Client: How does an antibody grip a site where exposed hydrophobic side chains lie among acidic and basic ones? The target is a SiaC family regulatory phosphoprotein domain-containing protein from Bacteroidota, possibly just one domain of it.

Target: MEKISIEPTKKSLEVECAPGYFKLSGNSILSDPRKFFKPIVEWVEVYVQQPEELTTIDLKLEYVDTASVQSVFDIMRMFKPLQEQDKEVAVNFYFEFDDPELLELGEIMEGRLGIKFNFIEYQ

Starting antibody Fv: VH: QVQLVQSGAEVKKPGASVKVSCKAFGYTFLKASIHWVRQAPGQGLEWVGWISAYSGETNYAQKFQGRVTMTRDTSISTAYMELSRLRSDDTAVYYCARLKLPLLPLDIWGQGTMVTVSS VL: DIQMTQSPSSVSASVGDRVTIACRASESISFFLNWYQQRPGKAPQLLIYAADKLHSGVPSRFSGSGSGTDFTLTINSLQPEDFATYYCQQTYTNPYTFGGGTKLEIK

Structure prediction before any mutation:
């Protein structure tokens, strides 16, 4: 599959899409986040039809608006069926040392998705 | 203590402008947006808009487009809302509130600033 | 814009009663729905977020449910301090609209 690599800006996420590896990092403060996420959704739609044995997902979100959180949530839901196919999905959710609100966001997503997250605190 | 402290009450004439301040304490100002919500006497809550403390990006309710300007000064952890061309139906209490993340609510509210517009 | 419709606009009830307040969105907002309580002369206070999560310090007699377009706030065994106005708010998309409010009055 063709890889996607998008550099971060103050208003938009860093994105990596590669076979077996998916990353979203940074900020998403966009007037039209659906346009930003569309190629990423399309990439994941193709990937999940022939996934690797292990899919590692890194989520290192800082400031994200509601539409971006919804898009992230919808993308993460696309990986759920891989577990039904006996493929491993490993989600690493990063949060800053003193950021209980971001941790709570991750816990809400984990509970609503039914995908186990590995919560990783950083400095 | 996490809190938002707003500037004092204002009395204005129609056609004037008002600028309300909202100073943040006890959290990392850059990691949240500040939302502005107003309430006319005896009425419900009305969302005016938000500003990202991080980027300065704003979003305004269509009703206020062209009349509201939201700014912030990150050096003093303060957000501002300026409403221009005031009319009597702009009389309301104006609240600022923190929204850190979209699934998290407006969890910390300022005390409110009464803006009265009268002839 | 997503319209948020609360019903009823007011309700009279007695201490000890169970009260249910409805909030309906004009289009799906998933679970991005919050509930606030406002006592006269005070700023609103958060009660429930993400449709069904109790904010820290909120009594367990409050509960929220729903997803998509139809949401409910339930107050079991009303206490004197619960007589206030209640607002729902969606945070799914800008503008982050509020419902019209439900005034809960002592009978």
């Amino acid at each position: 599959m063709e890889k996607i690599s998008i550099e971060p800006t103050k208003k938009s996420l860093e994105v990596e899409c590669a076979p077996g590896y998916f990353k979203l990092s940074g900020n998403s403060i966009l007037s039209d986040p659906r346009k930003f996420f569309k190629p990423i959704v399309e990439w994941v739609e193709v990937y999940v039809q022939q996934p690797e044995e292990l899919t590692t997902i890194d989520l290192k979100l800082e400031y994200v608006d509601t539409a971006s959180v919804q898009s992230v949530f919808d993308i993460m839901r696309m990986f759920k069926p891989l577990q039904e196919q006996d493929k491993e999905v490993a989600v690493n959710f990063y949060f800053e040392f003193d950021d209980p609100e971001l941790l709570e966001l991750g816990e809400i997503m984990e509970g609503r998705l039914g995908i186990k997250f590995n919560f990783i605190e950083y400095q | 203590q996490v809190q938002l402290v707003q500037s004092g009450a204002e009395v204005k004439k129609p056609g004037a402008s008002v600028k309300v301040s909202c100073k943040a304490f006890g959290y990392t100002f850059l990691k949240a947006s500040i939302h502005w919500v107003r309430q006319a006497p005896g009425q419900g809550l009305e969302w005016v808009g938000w500003i990202s403390a991080y980027s300065g990006e704003t979003n305004y309710a269509q009703k206020f487009q062209g009349r509201v300007t939201m700014t912030r000064d990150t050096s003093i952890s303060t957000a501002y809302m300026e409403l221009s061309r005031l009319r009597s139906d702009d009389t309301a209490v104006y609240y600022c509130a923190r929204l850190k993340l979209p699934l998290l609510p407006l969890d910390i509210w300022g005390q409110g600033t009464m803006v009265t517009v009268s002839s | 814009d997503i319209q948020m419709t609360q019903s009823p606009s007011s309700v009279s009830a007695s201490v000890g009663d169970r009260v249910t307040i409805a909030c309906r969105a004009s289009e799906s907002i998933s679970f991005f729905l919050n509930w606030y309580q406002q006592r006269p002369g005070k700023a609103p206070q958060l009660l429930i977020y993400a449709a069904d999560k109790l904010h820290s310090g909120v009594p367990s007699r409050f509960s929220g449910s729903g997803s998509g377009t139809d949401f409910t706030l339930t107050i079991n065994s009303l206490q004197p301090e619960d007589f206030a106005t209640y607002y729902c708010q969606q945070t799914y998309t800008n503008p982050y609209t509020f419902g019209g409010g439900t005034k809960l009055e002592i009978k």

Consultant: It has to cover the greasy surface without stranding charges away from water. The structures here are computed, and each effect on binding is a computational prediction, not an experimental measurement. H: and L: mark the antibody's heavy and light chains, unprefixed residues are the target's, and numbering is sequential along each chain. Each variant is compared with the template, the best design so far.

Client: Take L:T91S+L:Y96F, in CDR-L3. L:Thr91 only grazes Thr66, while L:Tyr96 rests against it and hydrogen-bonds to it.

Consultant: The pair is expected to make little difference, so the template stays. L:Phe96 keeps the packing without the bond, and L:Ser91 remains marginal. Elsewhere, H:Tyr54 reaches Tyr63 and L:Tyr92 bonds to Gln70, so gains may offset losses.

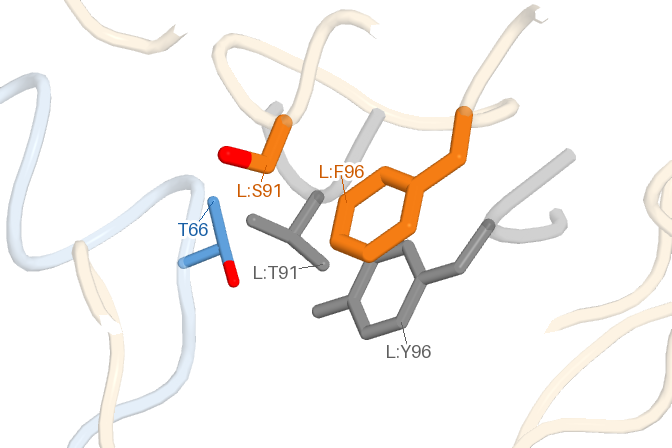
L:T91S+L:Y96F beside Thr66, with old side chains gray, new ones orange and target residues blue. Dashes in these pictures mark polar contacts in a single prediction; the text goes by what most predictions agree on, which may be fewer bonds.

Client: What about H:Y54R+L:D52I? In CDR-H2, H:Tyr54 lies against the loop residue Ile29; in CDR-L2, L:Asp52 forms a salt bridge with Arg112.

Consultant: That is expected to hurt badly, and no reliable bound arrangement emerges. Losing either the aromatic packing or the charge pair could be responsible.

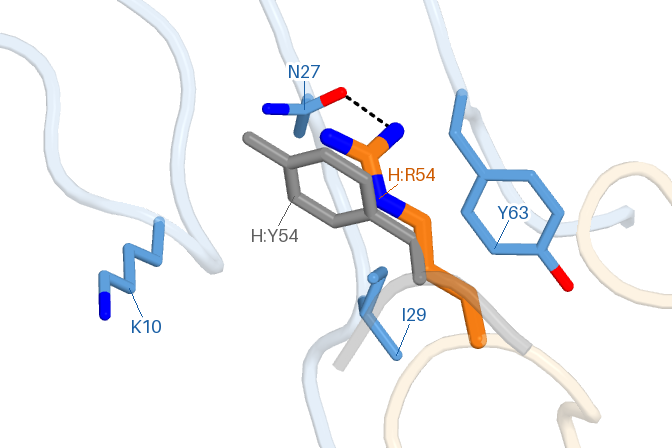
H:Y54R near Lys10, Asn27, Ile29 and Tyr63.

Client: And H:S55A+H:P105R? H:Ser55, in CDR-H2, brushes Ile29, and H:Pro105, in CDR-H3, has no consistent partner.

Consultant: This variant is expected to help, and becomes the template. H:Ala55 sits against Lys11, and H:Arg105 forms a salt bridge with Glu101. H:Pro102 also trades Asp65, Thr66 and Val69 for Glu101. A positive charge plausibly suits this acidic helix, though neither change can take sole credit.

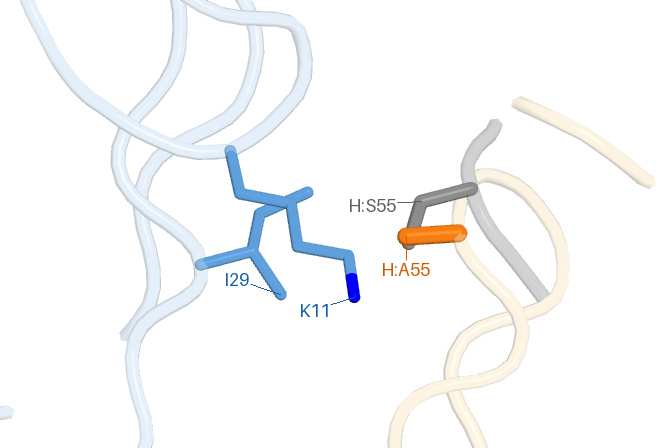
H:S55A near Lys11 and Ile29.

Client: L:Phe32, in CDR-L1, leans on the helical residues Val69 and Gln70. What does L:F32L do?

Consultant: It is expected to hurt severely. Leucine keeps Gln70 but loses Val69. Hydrophobicity alone seems insufficient: a branched side chain probably cannot fill the space as the flat ring does.

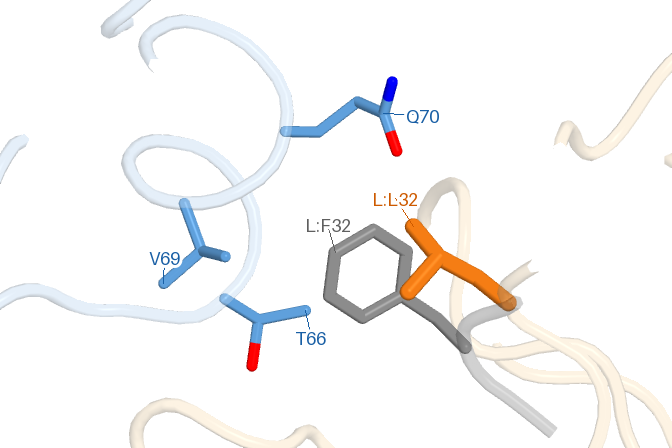
L:F32L beside Thr66, Val69 and Gln70.

Client: Consider L:Y49K+L:D52Y. The framework residue L:Tyr49 touches and hydrogen-bonds to Glu104, while L:Asp52 pairs with Arg112.

Consultant: Together they are expected to hurt greatly, leaving the binding mode uncertain. Lysine could in principle pair with glutamate, but removing the ring and the acid probably loosens two holds on the same helix.

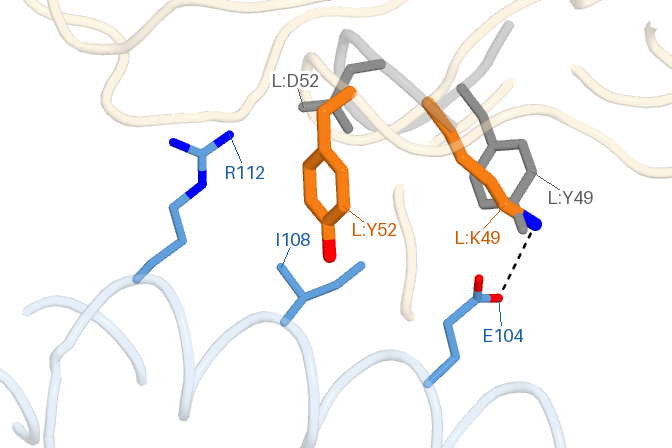
L:Y49K+L:D52Y with Glu104, Ile108 and Arg112.

Client: How does H:A55S+L:Y49S fare? H:Ala55 contacts Lys11, and L:Tyr49 holds Glu104.

Consultant: It is expected to hurt a great deal, and the complex cannot be modelled with confidence. Serine may be too short to replace tyrosine at Glu104, although the heavy-chain reversion could contribute.

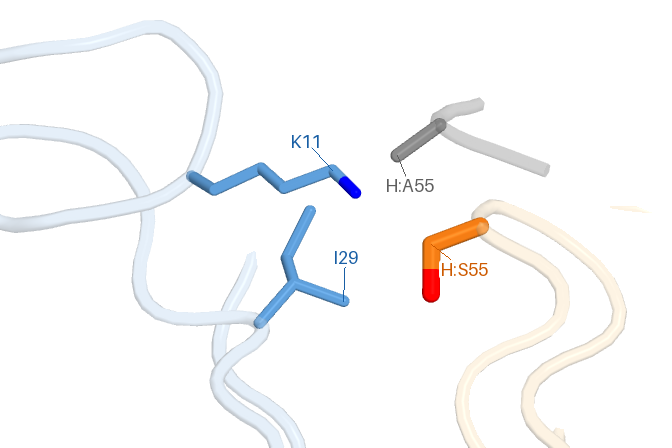
H:A55S near Lys11 and Ile29.

Client: What of H:A53T+L:Y96F? H:Ala53, in CDR-H2, has no stable contact, and in this template L:Tyr96 touches Thr66 without a hydrogen bond.

Consultant: These changes are expected to help, and both carry forward. H:Thr53 still has no steady partner, and L:Phe96 stays on Thr66. Around them, H:Leu99 meets Thr66, H:Leu104 meets Gln70, and the L:Thr91 backbone bonds to Gln70. H:Ala55 and H:Glu57 stop packing against Lys11, as does L:Tyr92 against Gln70. The antibody may be settling more closely around Thr66 and Gln70.

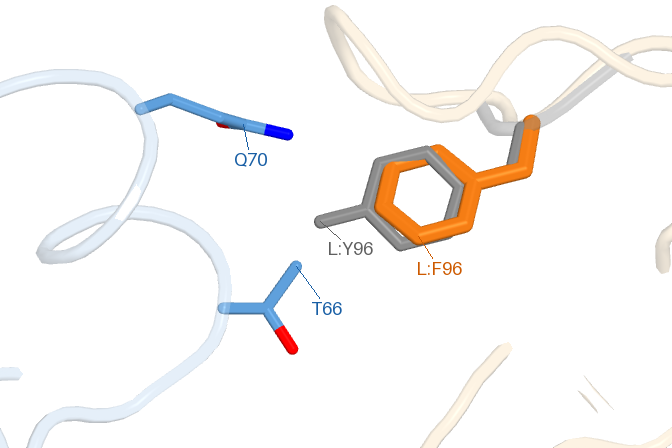
L:Y96F beside Thr66 and Gln70, with the earlier binder laid onto the variant's pose.

Client: Then H:E57R+L:F32Y? H:Glu57, in CDR-H2, touches Ser31 and hydrogen-bonds to its backbone. L:Phe32 now lies against Gln70 and Phe73.

Consultant: The combination is expected to hurt badly, with no dependable placement on the target. Arginine's side chain cannot accept a hydrogen bond as glutamate's does, and tyrosine adds a hydroxyl to a packed ring. Either might disrupt the fit.

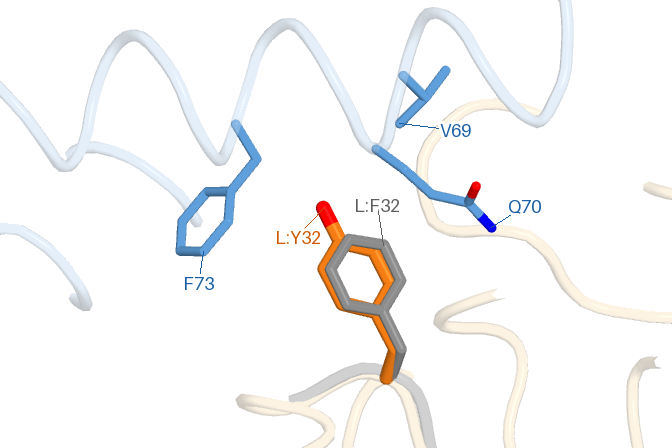
L:F32Y with Val69, Gln70 and Phe73, the variant laid onto the template's pose.

Client: Suppose the changes are H:K100H+L:F32V. H:Lys100, in CDR-H3, rests on Glu101, and L:Phe32 on Gln70 and Phe73.

Consultant: They are expected to hurt severely, and there are no trustworthy contacts to read. Valine probably falls short of the ring's reach, while histidine gives up most of the positive charge beside an acid.

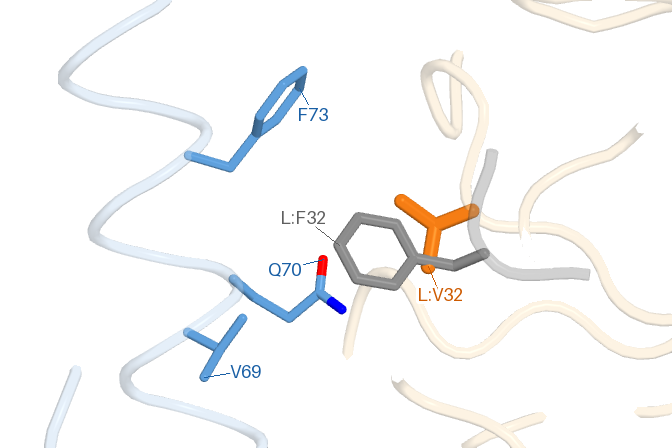
L:F32V with Val69, Gln70 and Phe73.

Client: L:Tyr92, in CDR-L3, makes a backbone hydrogen bond with Gln70 and also bonds to Asp74. What happens with L:Y92F?

Consultant: That change is expected to hurt. Phenylalanine keeps the backbone bond and packs against Gln70, but the Asp74 bond disappears. The hydroxyl seems useful here because it has an acceptor waiting.

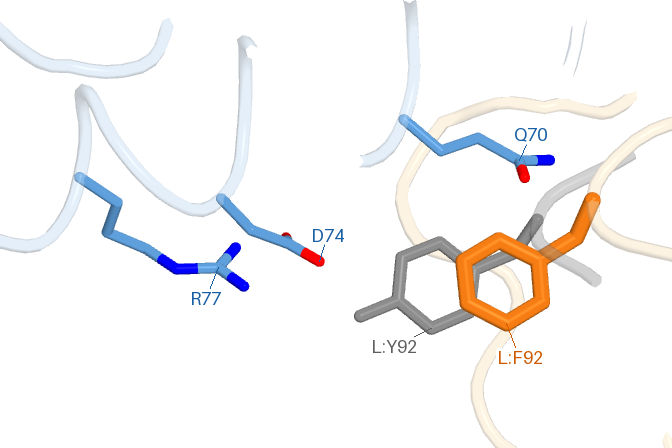
L:Y92F near Gln70, Asp74 and Arg77.

Client: And L:F96Y, restoring tyrosine where L:Phe96 meets Thr66?

Consultant: The reversal is expected to hurt. Tyrosine still touches Thr66 but gains no hydrogen bond, so its hydroxyl may shed water without compensation. This isolates a preference for phenylalanine in the present template, leaving the contribution of H:Thr53 unknown.

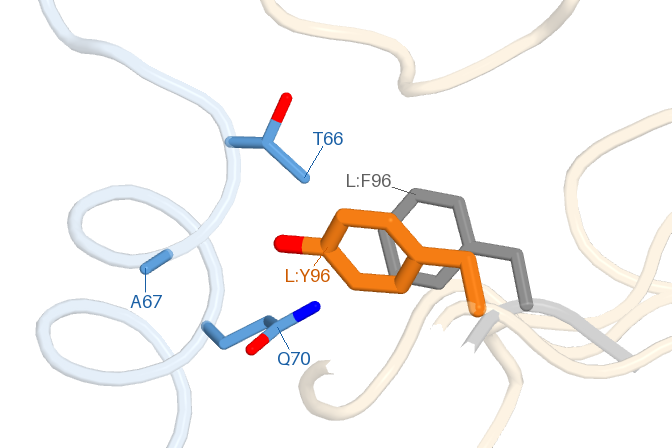
L:F96Y near Thr66, Ala67 and Gln70.

Client: What about H:Y54Q+H:L103R? H:Tyr54 covers Ile29, and H:Leu103, in CDR-H3, nestles among Glu104, Leu105 and Ile108.

Consultant: This pair is expected to hurt greatly. Glutamine still reaches Ile29, but arginine leaves leucine's partners for Glu101. H:Leu104 and L:Thr91 lose Gln70, although CDR-H2 gains contacts with Lys11 and Ile29. Uncovering the hydrophobic patch is a likely cause, but the two changes are not separated.

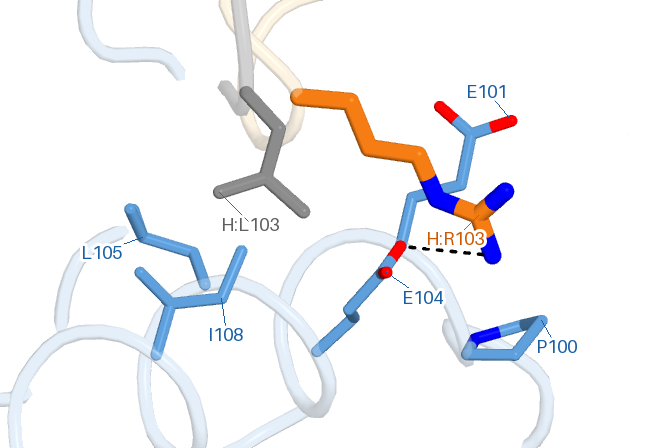
H:L103R with Pro100, Glu101, Glu104, Leu105 and Ile108.

Client: Take H:E57Y+H:L103D, with H:Glu57 bonded to the Ser31 backbone and H:Leu103 on that same patch.

Consultant: It is expected to hurt a great deal, and no convincing complex results. Aspartate would put a negative charge against hydrophobic residues and beside Glu104, which is probably costly. Replacing H:Glu57 may add to the penalty.

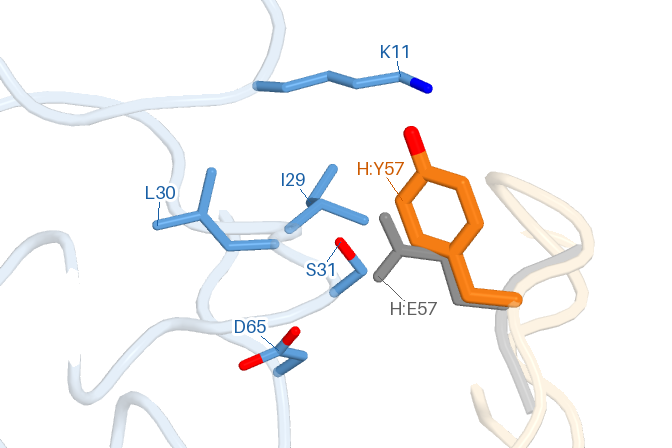
H:E57Y with Lys11, Ile29, Leu30, Ser31 and Asp65, the variant laid onto the template's pose.

Client: L:Tyr49 offers Glu104 both packing and a hydrogen bond. How does L:Y49R compare?

Consultant: Arginine is expected to hurt badly. It does form a salt bridge with Glu104, but the ring's packing goes, and H:Leu104 loses Gln70. Together with the lysine and serine variants, this suggests that tyrosine's shape matters more than a complementary charge.

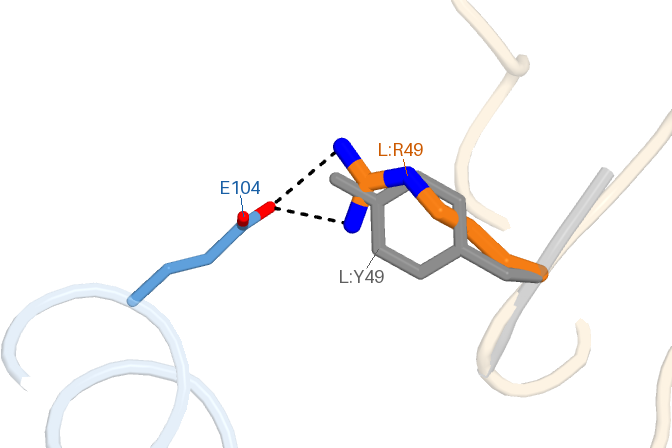
L:Y49R beside Glu104.

Client: What does L:F32Y do alone, where L:Phe32 touches Gln70 and Phe73?

Consultant: Even alone it is expected to hurt severely, and the antibody's position becomes uncertain. There may be no room or partner for the hydroxyl. Since leucine also fares poorly, the site seems to need both the ring's shape and its nonpolar tip.

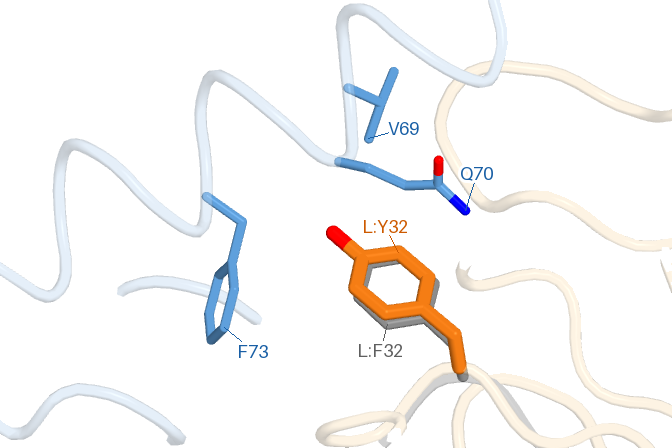
L:F32Y beside Val69, Gln70 and Phe73.

Client: And H:E57M, replacing the glutamate that bonds to the Ser31 backbone?

Consultant: Methionine is expected to hurt. It spreads over Ile29, Leu30 and Ser31 but loses the hydrogen bond, while H:Leu99 leaves Thr66 and H:Leu104 leaves Gln70. Extra contact with this loop apparently does not repay those losses.

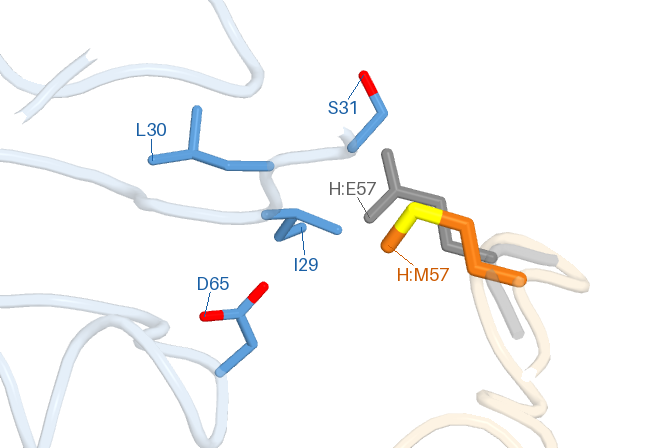
H:E57M near Ile29, Leu30, Ser31 and Asp65.

Client: L:Pro95, in CDR-L3, makes no lasting contact with the target. What about L:P95H?

Consultant: It is expected to help, and joins the template. Histidine has no consistent partner on the target either, though L:Tyr92 now packs against Gln70. Direct contacts do not explain the gain; replacing proline may let the loop adjust.

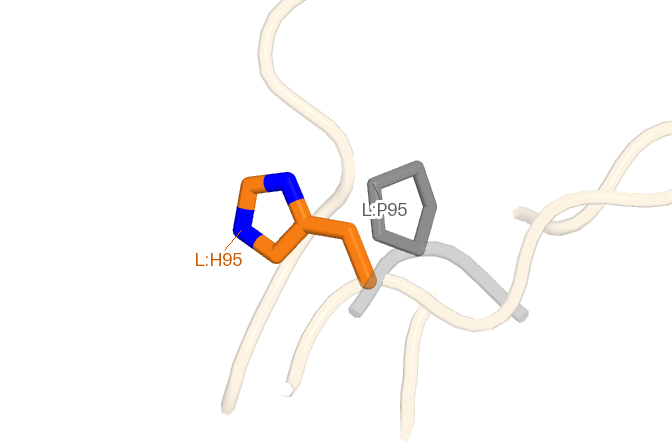
L:P95H, with no target residue close enough to be drawn.

Client: Which design comes out best overall?

Consultant: The one carrying H:A53T+H:S55A+H:P105R+L:P95H+L:Y96F. Relative to the start, these changes are expected to help greatly, and the interface is predicted with confidence.

Its sequence: VH: QVQLVQSGAEVKKPGASVKVSCKAFGYTFLKASIHWVRQAPGQGLEWVGWISTYAGETNYAQKFQGRVTMTRDTSISTAYMELSRLRSDDTAVYYCARLKLPLLRLDIWGQGTMVTVSS VL: DIQMTQSPSSVSASVGDRVTIACRASESISFFLNWYQQRPGKAPQLLIYAADKLHSGVPSRFSGSGSGTDFTLTINSLQPEDFATYYCQQTYTNHFTFGGGTKLEIK

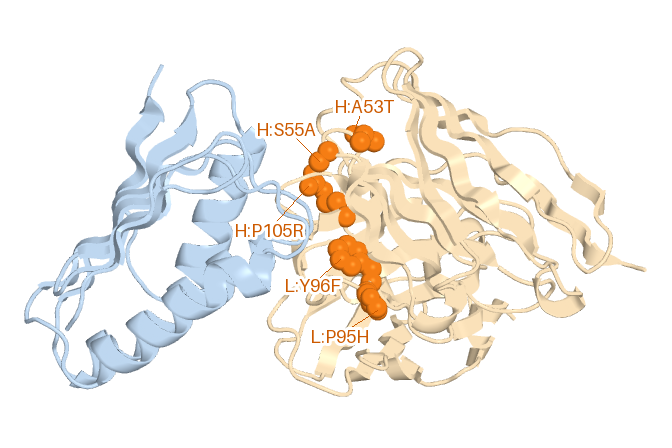
The whole final complex, with the target pale blue, the binder pale orange and side chains that differ from the start as orange spheres.

Client: So what does this target want from a binder?

Consultant: The predictions favor closely fitted nonpolar side chains on its helices: L:Phe32 against Val69, Gln70 and Phe73, and CDR-H3 laying H:Leu103 on Leu105 and Ile108 and H:Leu104 on Val69 and Gln70. Beside Thr66, they prefer phenylalanine at L:96 in the later templates.

Polar groups are favored where they have specific partners: L:Tyr49 with Glu104, L:Tyr92 with Asp74, and H:Glu57 by Ser31. The best design also pairs H:Arg105 with Glu101 and L:Asp52 with Arg112, although those positions, like H:103, change only in combination. Away from direct contact, histidine is preferred to proline at L:95.

The predictions argue against shrinking L:Phe32 or giving it a hydroxyl, trading L:Tyr49 for a positive charge, removing the hydrogen-bonding groups of L:Tyr92 or H:Glu57, and, less certainly, putting either charge at H:103.